Student: The target is methylmalonyl-CoA epimerase from the TACK group: MDLSHINQVYYIISQIFIALHLFYIMMSDYRIIGLEEVVIAVKDVSKAGKFFSEVLGINFNYSWILEHEGIKILSSKLDDTQFQLMEPISEESTVYKFIMKRGEGIHHIAFRVEGLENLINRLRDLGIRIIPDKPVKIRNPHGEGWLKYIFIHPKDAYGTLIEFIEYSDE

The starting nanobody, numbered sequentially along its chain: QVQLVESGGGLVQAGGSLRLSCAASGFIFGRNALAWYRQAPGKEREWVAAINLFDGSTKYADSVKGRFTISRDNAKNTVYLQMNSLKPEDTAVYYCYVAPFGEYWGQGTQVTVSA

Predicted complex (target, then binder):
Amino acid sequence: MDLSHINQVYYIISQIFIALHLFYIMMSDYRIIGLEEVVIAVKDVSKAGKFFSEVLGINFNYSWILEHEGIKILSSKLDDTQFQLMEPISEESTVYKFIMKRGEGIHHIAFRVEGLENLINRLRDLGIRIIPDKPVKIRNPHGEGWLKYIFIHPKDAYGTLIEFIEYSDE
Amino acid sequence: QVQLVESGGGLVQAGGSLRLSCAASGFIFGRNALAWYRQAPGKEREWVAAINLFDGSTKYADSVKGRFTISRDNAKNTVYLQMNSLKPEDTAVYYCYVAPFGEYWGQGTQVTVSA
């Protein structure tokens, strides 16, 4: 076997390896398909709302009070993402307790995913804490079908409470 | 704890109208949506309509589009289902549903549409 044939074999093997690696990437059994929610806890939605609208250009289309939760919400839909500011109007609110302990900032974010069970398996393989231990399946509150969700613990996510949501017909 | 109270059901002739109410109490966090479901005798519970409580957007099952309207009272934790042009096929127990920390159903209100 001469050197030219050996070089051809190595080239072919390397191209096969590259193609298999790219094919493996394309066959991922899960993916993030959107950012569902970004929720920011603030002391005053009027002041924070002015900052986000007048300085950053985010228009809030919805304002709401959840009396039993003791919170006021200012909401914008940026493409398919709900961008929300939450102000506690009661010291019994979980948002008030969050701000007193952590300050103002991102309360949580939620990603919309496909292949949630496969994502969970990868998180477990990496030793990342999930809450609860198994995904919760409920009827979709936004429409027909089902919703599955799970959280990862903020200590494993750079201090951020992260949710993963999968919608399905079945 | 979240509690849901439906009202407004009853007997109505075909072509008539009813307005259902769902009064929600307790915490609604993270999902901020309310849906109406219905269950006819001998059938599975089926989705009817939903409203997003943050942005007010609505969705409807094909069977009720153009006849039913879901809405919210901005001053109260109450969601309405306005049902117009009612048909005998709309006869069912109607339930409101929220899912802040798992599934919460009301006890249901009967709607009966006579021919």
């Amino acid at each position: 076997m001469d050197l030219s044939h050996i070089n051809q074999v190595y080239y072919i093997i390397s191209q096969i390896f590259i193609a298999l690696h790219l094919f493996y990437i394309m066959m991922s059994d899960y993916r993030i398909i959107g950012l569902e929610e970004v929720v920011i806890a603030v002391k005053d939605v009027s002041k924070a709302g002015k900052f986000f609208s007048e300085v950053l250009g985010i228009n809030f289309n919805y304002s709401w009070i959840l009396e039993h939760e003791g919170i006021k919400i200012l909401s914008s839909k940026l493409d398919d993402t709900q961008f929300q500011l939450m102000e506690p109007i009661s010291e019994e609110s979980t948002v008030y307790k969050f701000i007193m302990k952590r300050g103002e900032g991102i309360h949580h974010i939620a990603f919309r995913v496909e292949g949630l069970e496969n994502l969970i398996n990868r998180l477990r393989d990496l030793g990342i804490r999930i809450i609860p231990d198994k995904p919760v399946k409920i009827r979709n509150p936004h429409g027909e079908g089902w919703l599955k969700y799970i959280f990862i613990h903020p200590k494993d996510a750079y201090g951020t409470l992260i949710e993963f949501i999968e919608y399905s017909d079945e | 704890q979240v509690q849901l109270v439906e009202s407004g059901g009853g007997l109505v002739q075909a072509g008539g109208s009813l307005r259902l109410s769902c009064a929600a109490s307790g915490f609604i966090f993270g999902r901020n949506a309310l849906a109406w479901y219905r269950q006819a005798p001998g059938k599975e519970r089926e989705w009817v309509a939903a409203i997003n409580l943050f942005d007010g957007s609505t969705k409807y099952a094909d069977s009720v589009k153009g006849r039913f309207t879901i809405s919210r009272d901005n001053a109260k934790n109450t969601v309405y289902l306005q049902m117009n042009s009612l048909k005998p096929e709309d006869t069912a127990v109607y339930y409101c549903y929220v899912a802040p920390f798992g599934e919460y159903w009301g006890q249901g209100t009967q709607v009966t549409v006579s021919a």

Tutor: Every structure and outcome here is a computed prediction, and none has been confirmed by experiment.

Student: In the binder's CDR1, Gly30 grazes the target's Glu37. What does G30F do?

Tutor: It underperforms the starting design in silico. The mutant has no reliable pose, so I can only infer that the loop, as it sits here, accommodates a large ring poorly.

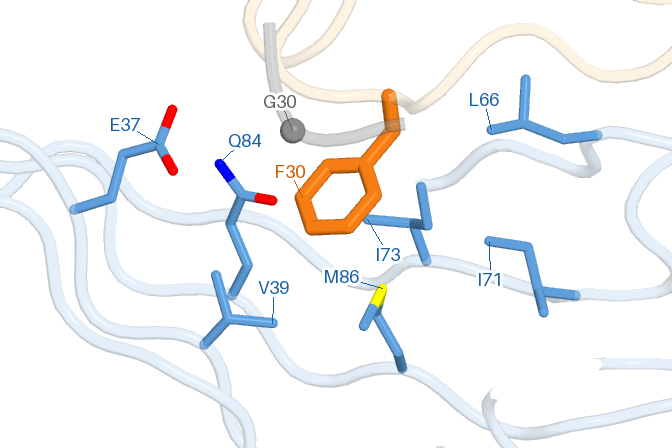
G30F on the earlier pose near target Glu37, Gln84 and Met86, with the old side chain gray, the new one orange and target residues blue. These views use one predicted model apiece and draw its polar contacts as dashes; some don't hold up in repeat predictions, and the text doesn't count them.

Student: What about N32G+L53V+F54L? The binder's Asn32 brushes target Gln84, and in CDR2, Leu53 skims Tyr62 and Trp64 while Phe54 rests against Ser75 and Gln84.

Tutor: The modelled interface deteriorates, and the binder's placement becomes uncertain. All three side chains shrink, which may cost packing, but their effects cannot be separated.

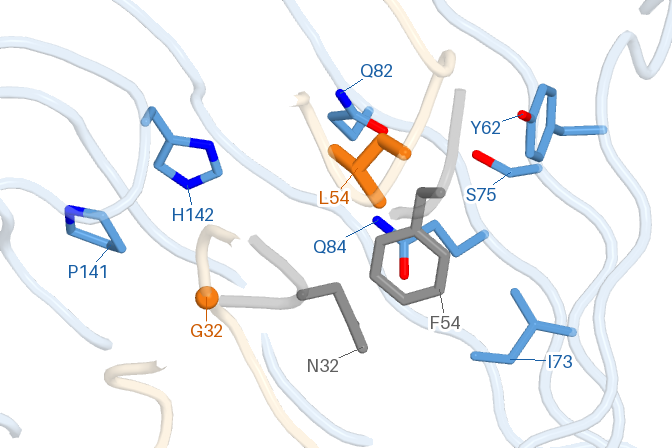
F54L and N32G on the earlier pose, near target Ser75, Gln84 and His142.

Student: And L53V alone, shortening the leucine that skims target Tyr62 and Trp64?

Tutor: That is expected to hurt too. No dependable pose emerges, and such light original contacts do little to explain why.

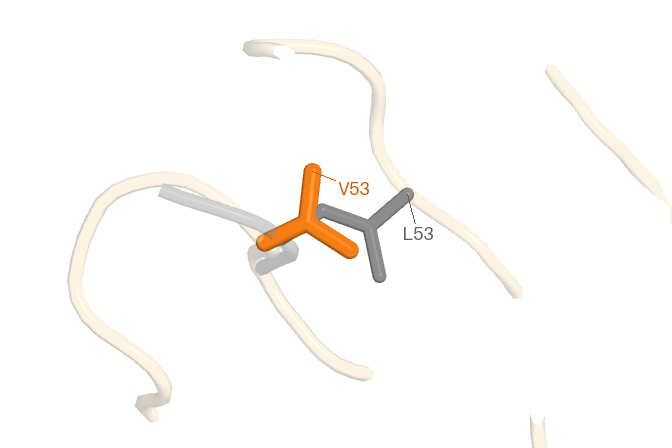
L53V on the earlier pose, with no target residue close enough to draw.

Student: F54E puts a charge where the binder's ring meets target Ser75 and Gln84. How does it fare?

Tutor: It is expected to be a weaker binder, with no clear docking position. Glutamate probably pays to shed water in a spot that suits a nonpolar side chain.

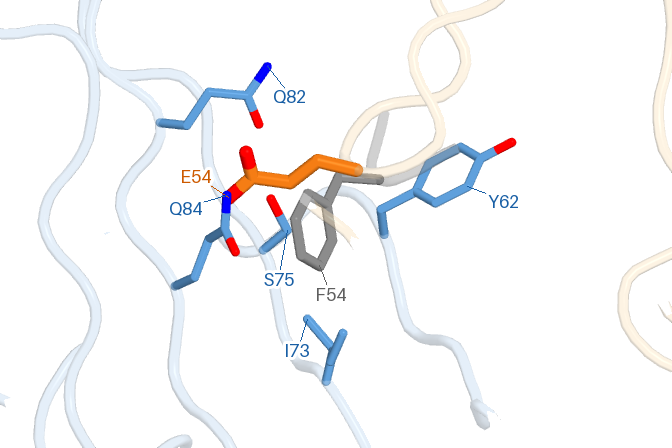
F54E on the earlier pose, near target Tyr62, Ser75 and Gln84.

Student: Consider L34E+E103D. The binder's Leu34 just reaches target Pro141. Glu103, in CDR3, lies against Ile138, hydrogen-bonds to the Arg139 backbone and forms a salt bridge with its side chain.

Tutor: This mutant underperforms in silico and cannot be placed with confidence. Aspartate may be too short to keep those bonds, or a charge at 34, which usually faces a nanobody's core, may disturb the fold.

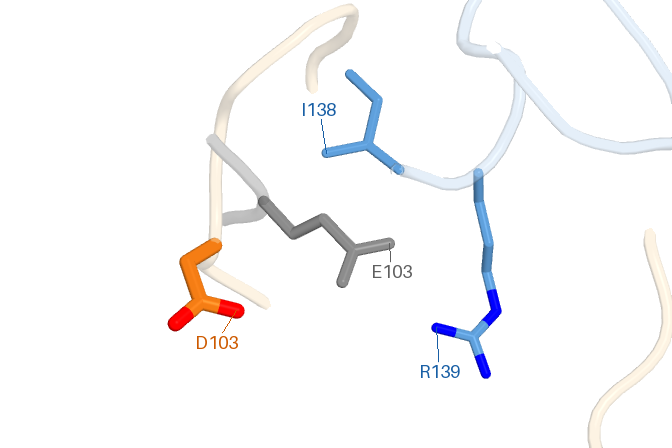
E103D on the earlier pose, beside target Ile138 and Arg139.

Student: What happens with G30K+N52Q+K59S? The old contacts are all light: binder Gly30 with target Glu37, Asn52 with His142, and Lys59 with His142 and Gly143.

Tutor: The modelled interface deteriorates. Lysine might seem a natural partner for Glu37, but there is no trustworthy pose to show such pairing or single out a cause.

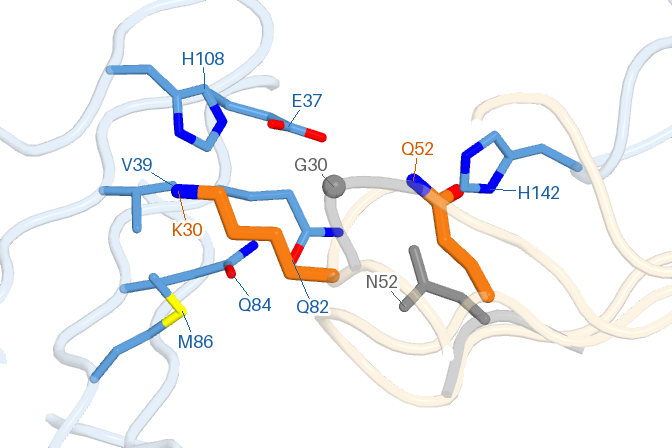
G30K and N52Q on the earlier pose, near target Glu37, Gln84 and His142.

Student: The binder's Ala33, in CDR1, sits against target Pro141 and His142. What does A33T bring?

Tutor: It is expected to hurt, and the pose becomes uncertain. Threonine's branched side chain likely needs more room than this target loop leaves.

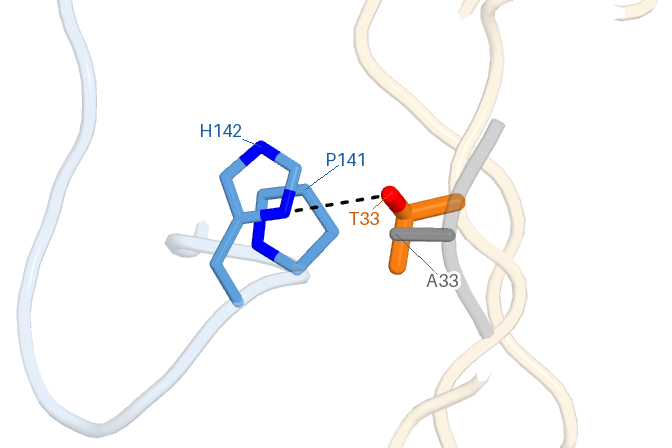
A33T beside target Pro141 and His142.

Student: How about F27Y+D55S+G56N? Binder Phe27 leans on target Glu69, Asp55 grazes Lys77, and Gly56 has no consistent partner.

Tutor: A weaker binder is expected, again without a settled pose. Losing the negative charge near Lys77 or the glycine's flexibility could matter, though neither is tested alone.

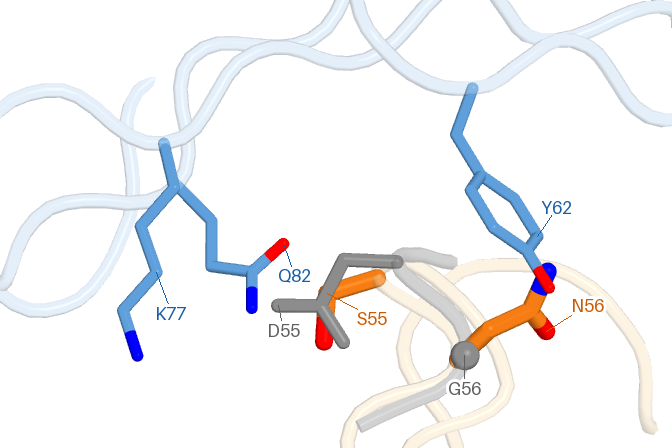
D55S and G56N on the earlier pose, near target Tyr62, Lys77 and Gln82.

Student: What of N32G+A33G+F54L? Binder Asn32 brushes target Gln84, Ala33 sits against Pro141 and His142, and Phe54 against Ser75 and Gln84.

Tutor: It outperforms the start by a wide margin in silico and becomes the best design so far. Gly32 makes a backbone hydrogen bond to His142, Gly33 touches Pro141 and His142 only lightly, and Leu54 packs against Gln82. Adjacent glycines may let CDR1 settle around the target loop. N32G and F54L fared poorly alongside L53V, which hints that A33G matters, but that comparison also changes position 53.

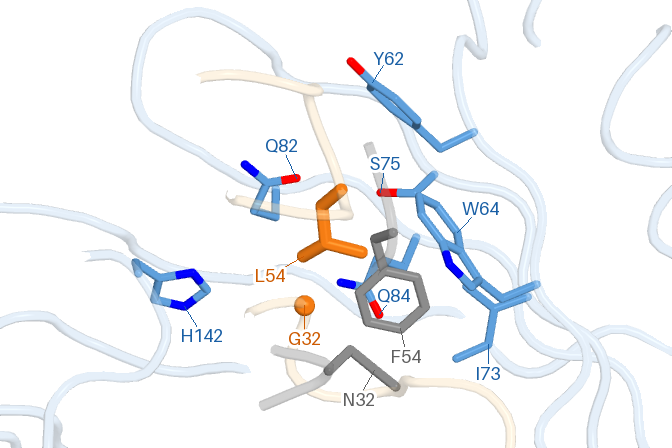
F54L and N32G near target Gln82, Gln84 and His142.

Student: On that design, CDR3's Pro100 has no lasting target contact. What does P100G do?

Tutor: The modelled interface improves, so this is now the best design so far. Gly100 itself only brushes target Ile138. Elsewhere, the binder gains backbone hydrogen bonds from Phe101 to Tyr149 and from Gly30 to Gln84, plus a salt bridge from Arg31 to Glu37. Removing proline's rigidity probably lets the loops seat better.

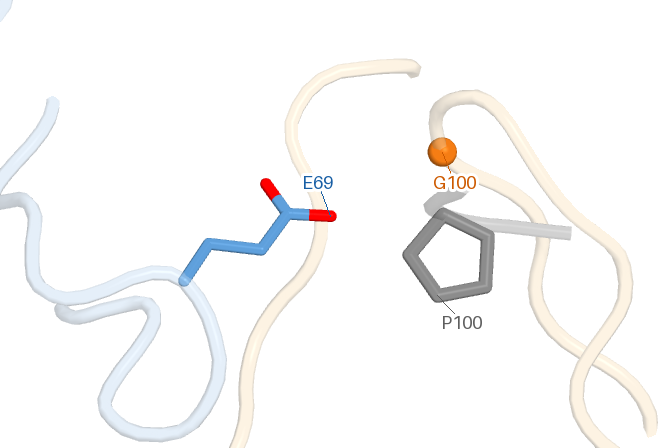
P100G, shown with target Glu69.

Student: Take L53M+D55G+F101W. Binder Leu53 packs against target Trp64 and makes a backbone hydrogen bond to Tyr62. Asp55 forms a salt bridge with Lys77. Phe101 lies against Tyr149 and Phe151, with that bond to Tyr149.

Tutor: It is expected to be a much weaker binder than the best design so far, and it docks differently. Met53 lands on target Ile138, Trp101 moves to Lys77, Gln82 and His142, and Gly55 has no steady partner. Losing a charge pair while enlarging a well-seated ring may unsettle the old pose, but the blame cannot be divided.

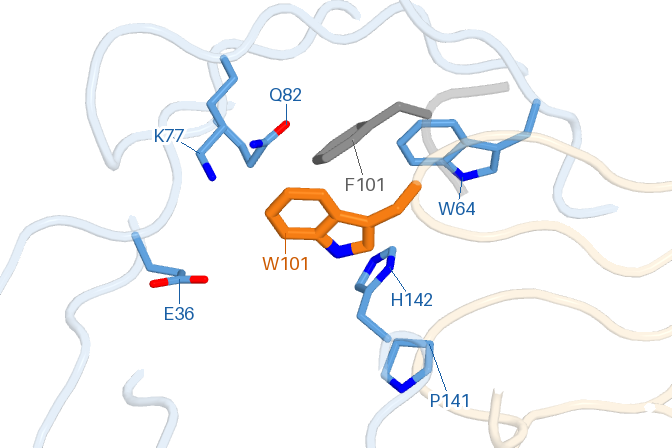
F101W near target Lys77, Gln82 and His142, with the old binder laid onto the new pose.

Student: The binder's Phe29, in CDR1, now rests on target Leu66. What about F29L?

Tutor: It performs about the same in silico and is not kept. Leu29 finds no regular partner, and the binder loses Arg31's packing on Pro141 and Leu53's bond to Tyr62. The contacts don't explain why this costs so little.

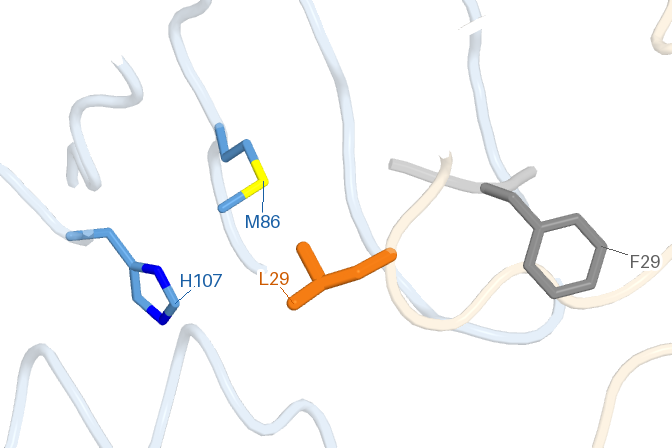
F29L near target Met86 and His107, with the old binder laid onto the new pose.

Student: L54F restores the original ring where binder Leu54 touches target Tyr62 and Gln82. Does it matter?

Tutor: It is expected neither to help nor to hurt, so leucine stays. Phe54 packs against Trp64, Ser75 and Gln82, while the Gly30 bond to Gln84 and the Arg31 contact with Pro141 disappear. Either hydrophobic residue seems to serve, suggesting that the glycines account for more of the earlier large gain than F54L does.

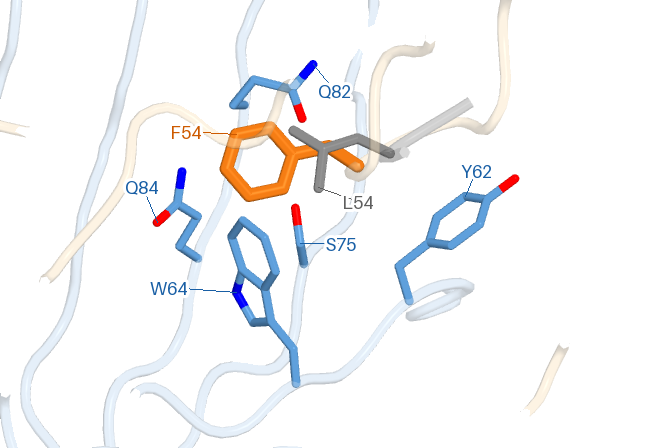
L54F among target Tyr62, Trp64, Ser75 and Gln82.

Student: And G30Q+E103T? Binder Gly30 has its backbone bond to target Gln84, and Glu103 still holds Ile138 and Arg139.

Tutor: The modelled interface deteriorates sharply, leaving no credible pose. Threonine cannot form the salt bridge with Arg139, a plausible cause, although glutamine at 30 may contribute.

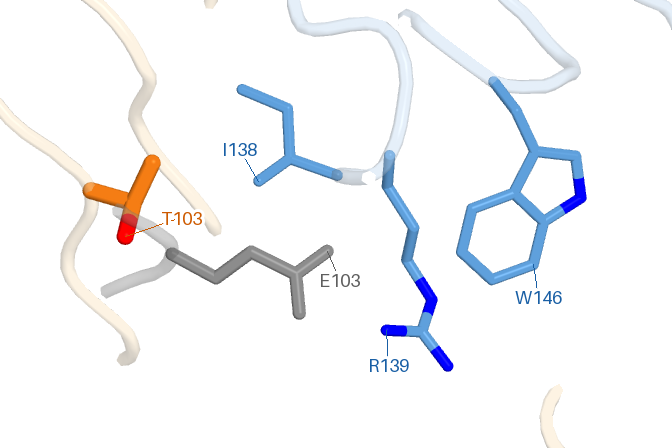
E103T on the earlier pose, near target Ile138, Arg139 and Trp146.

Student: In CDR1, Gly26 skims target Glu67 and His68, while Ile28 packs against Trp64, Ile65 and Leu66 and pairs backbones with Ile65. What does G26L+I28F change?

Tutor: Predicted binding is essentially unchanged, and neither substitution is carried forward. Leu26 gains packing on Ile65 and Glu67, but Phe28 keeps only Leu66, and the Gly30 bond to Gln84 is lost. Gains and losses may cancel.

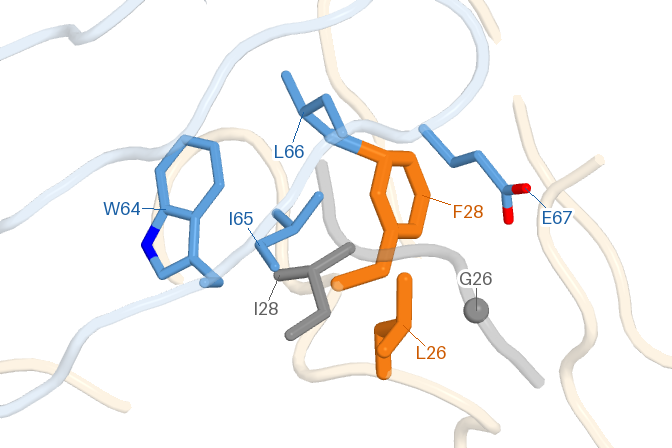
I28F and G26L along target Trp64, Ile65, Leu66 and Glu67.

Student: What about L53P, where the binder's leucine packs against target Trp64 and bonds through its backbone to Tyr62?

Tutor: It underperforms the best design so far in silico. Pro53 keeps the Tyr62 bond but loses Trp64. Binder Asn52 gains packing on His142, and Gly30 lets go of Gln84. That last loss is tolerated in other mutants, so proline's constraint on CDR2 may be the greater cost.

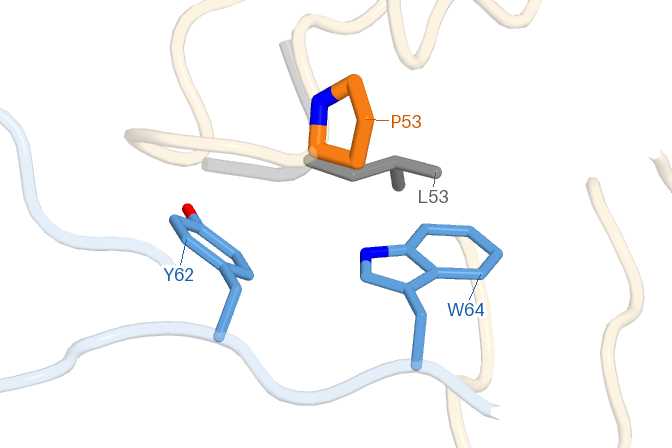
L53P beside target Tyr62 and Trp64.

Student: How does G30F+L53V fare? Binder Gly30 bonds to target Gln84, and Leu53 engages Tyr62 and Trp64.

Tutor: It is expected to be a stronger binder, and both substitutions are kept. Phe30 and Val53 pack against Tyr62, and the Phe30 backbone hydrogen-bonds to Gln82 and Gln84. Binder Phe29 gains contact with Glu37, Leu54 bonds through its backbone to Asn61, and Asn74 replaces Arg72 against Tyr62. Each substitution alone is unfavorable in the starting design. The new glycines may allow them to gather around Tyr62, or they may need each other.

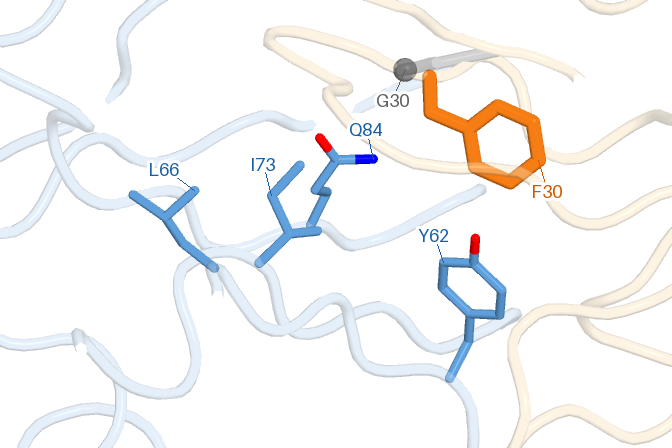
G30F near target Tyr62, Leu66, Ile73 and Gln84.

Student: Which design is best overall?

Tutor: That last mutant, carrying G30F+N32G+A33G+L53V+F54L+P100G. It far outperforms the start in silico, with a confidently predicted interface.

Its sequence is: QVQLVESGGGLVQAGGSLRLSCAASGFIFFRGGLAWYRQAPGKEREWVAAINVLDGSTKYADSVKGRFTISRDNAKNTVYLQMNSLKPEDTAVYYCYVAGFGEYWGQGTQVTVSA

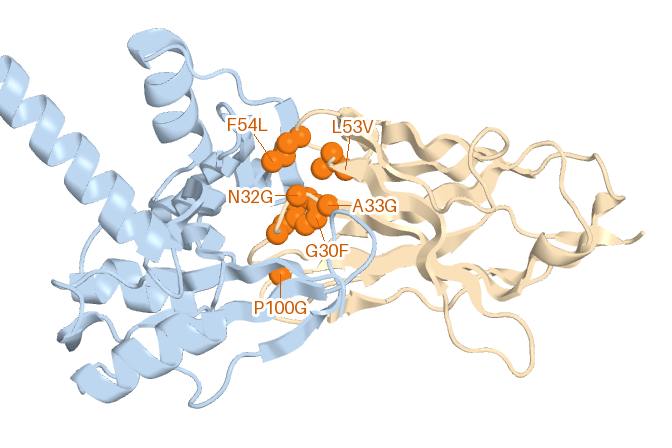
The final complex, with the target pale blue, the binder pale orange and side chains that differ from the start as orange spheres.

Student: So what does this target want from a binder?

Tutor: The predictions favor a close fit around the target stretch from Ile138 to Glu144. Binder Glu103 supplies a long acidic side chain to Arg139, which the aromatic Tyr37, Tyr97 and Trp105 also contact, while Trp47 covers Gly143 and Glu144. Arg31 reaches the acidic Glu37 and Glu163, and Phe101 packs against His108, Tyr149 and Phe151. These contacts recur in the models, though none is tested alone. Glycines at binder positions 32, 33 and 100 appear to supply room and flexibility.

With those in place, the predictions favor hydrophobic residues at binder positions 30, 53 and 54 around target Tyr62, and an acidic Asp55 facing Lys77. They argue against threonine at 33, proline at 53 or 100, and glutamate at 54. Less certainly, since the evidence comes from combined substitutions, they favor leaving Asp55, Phe101 and Glu103 unchanged.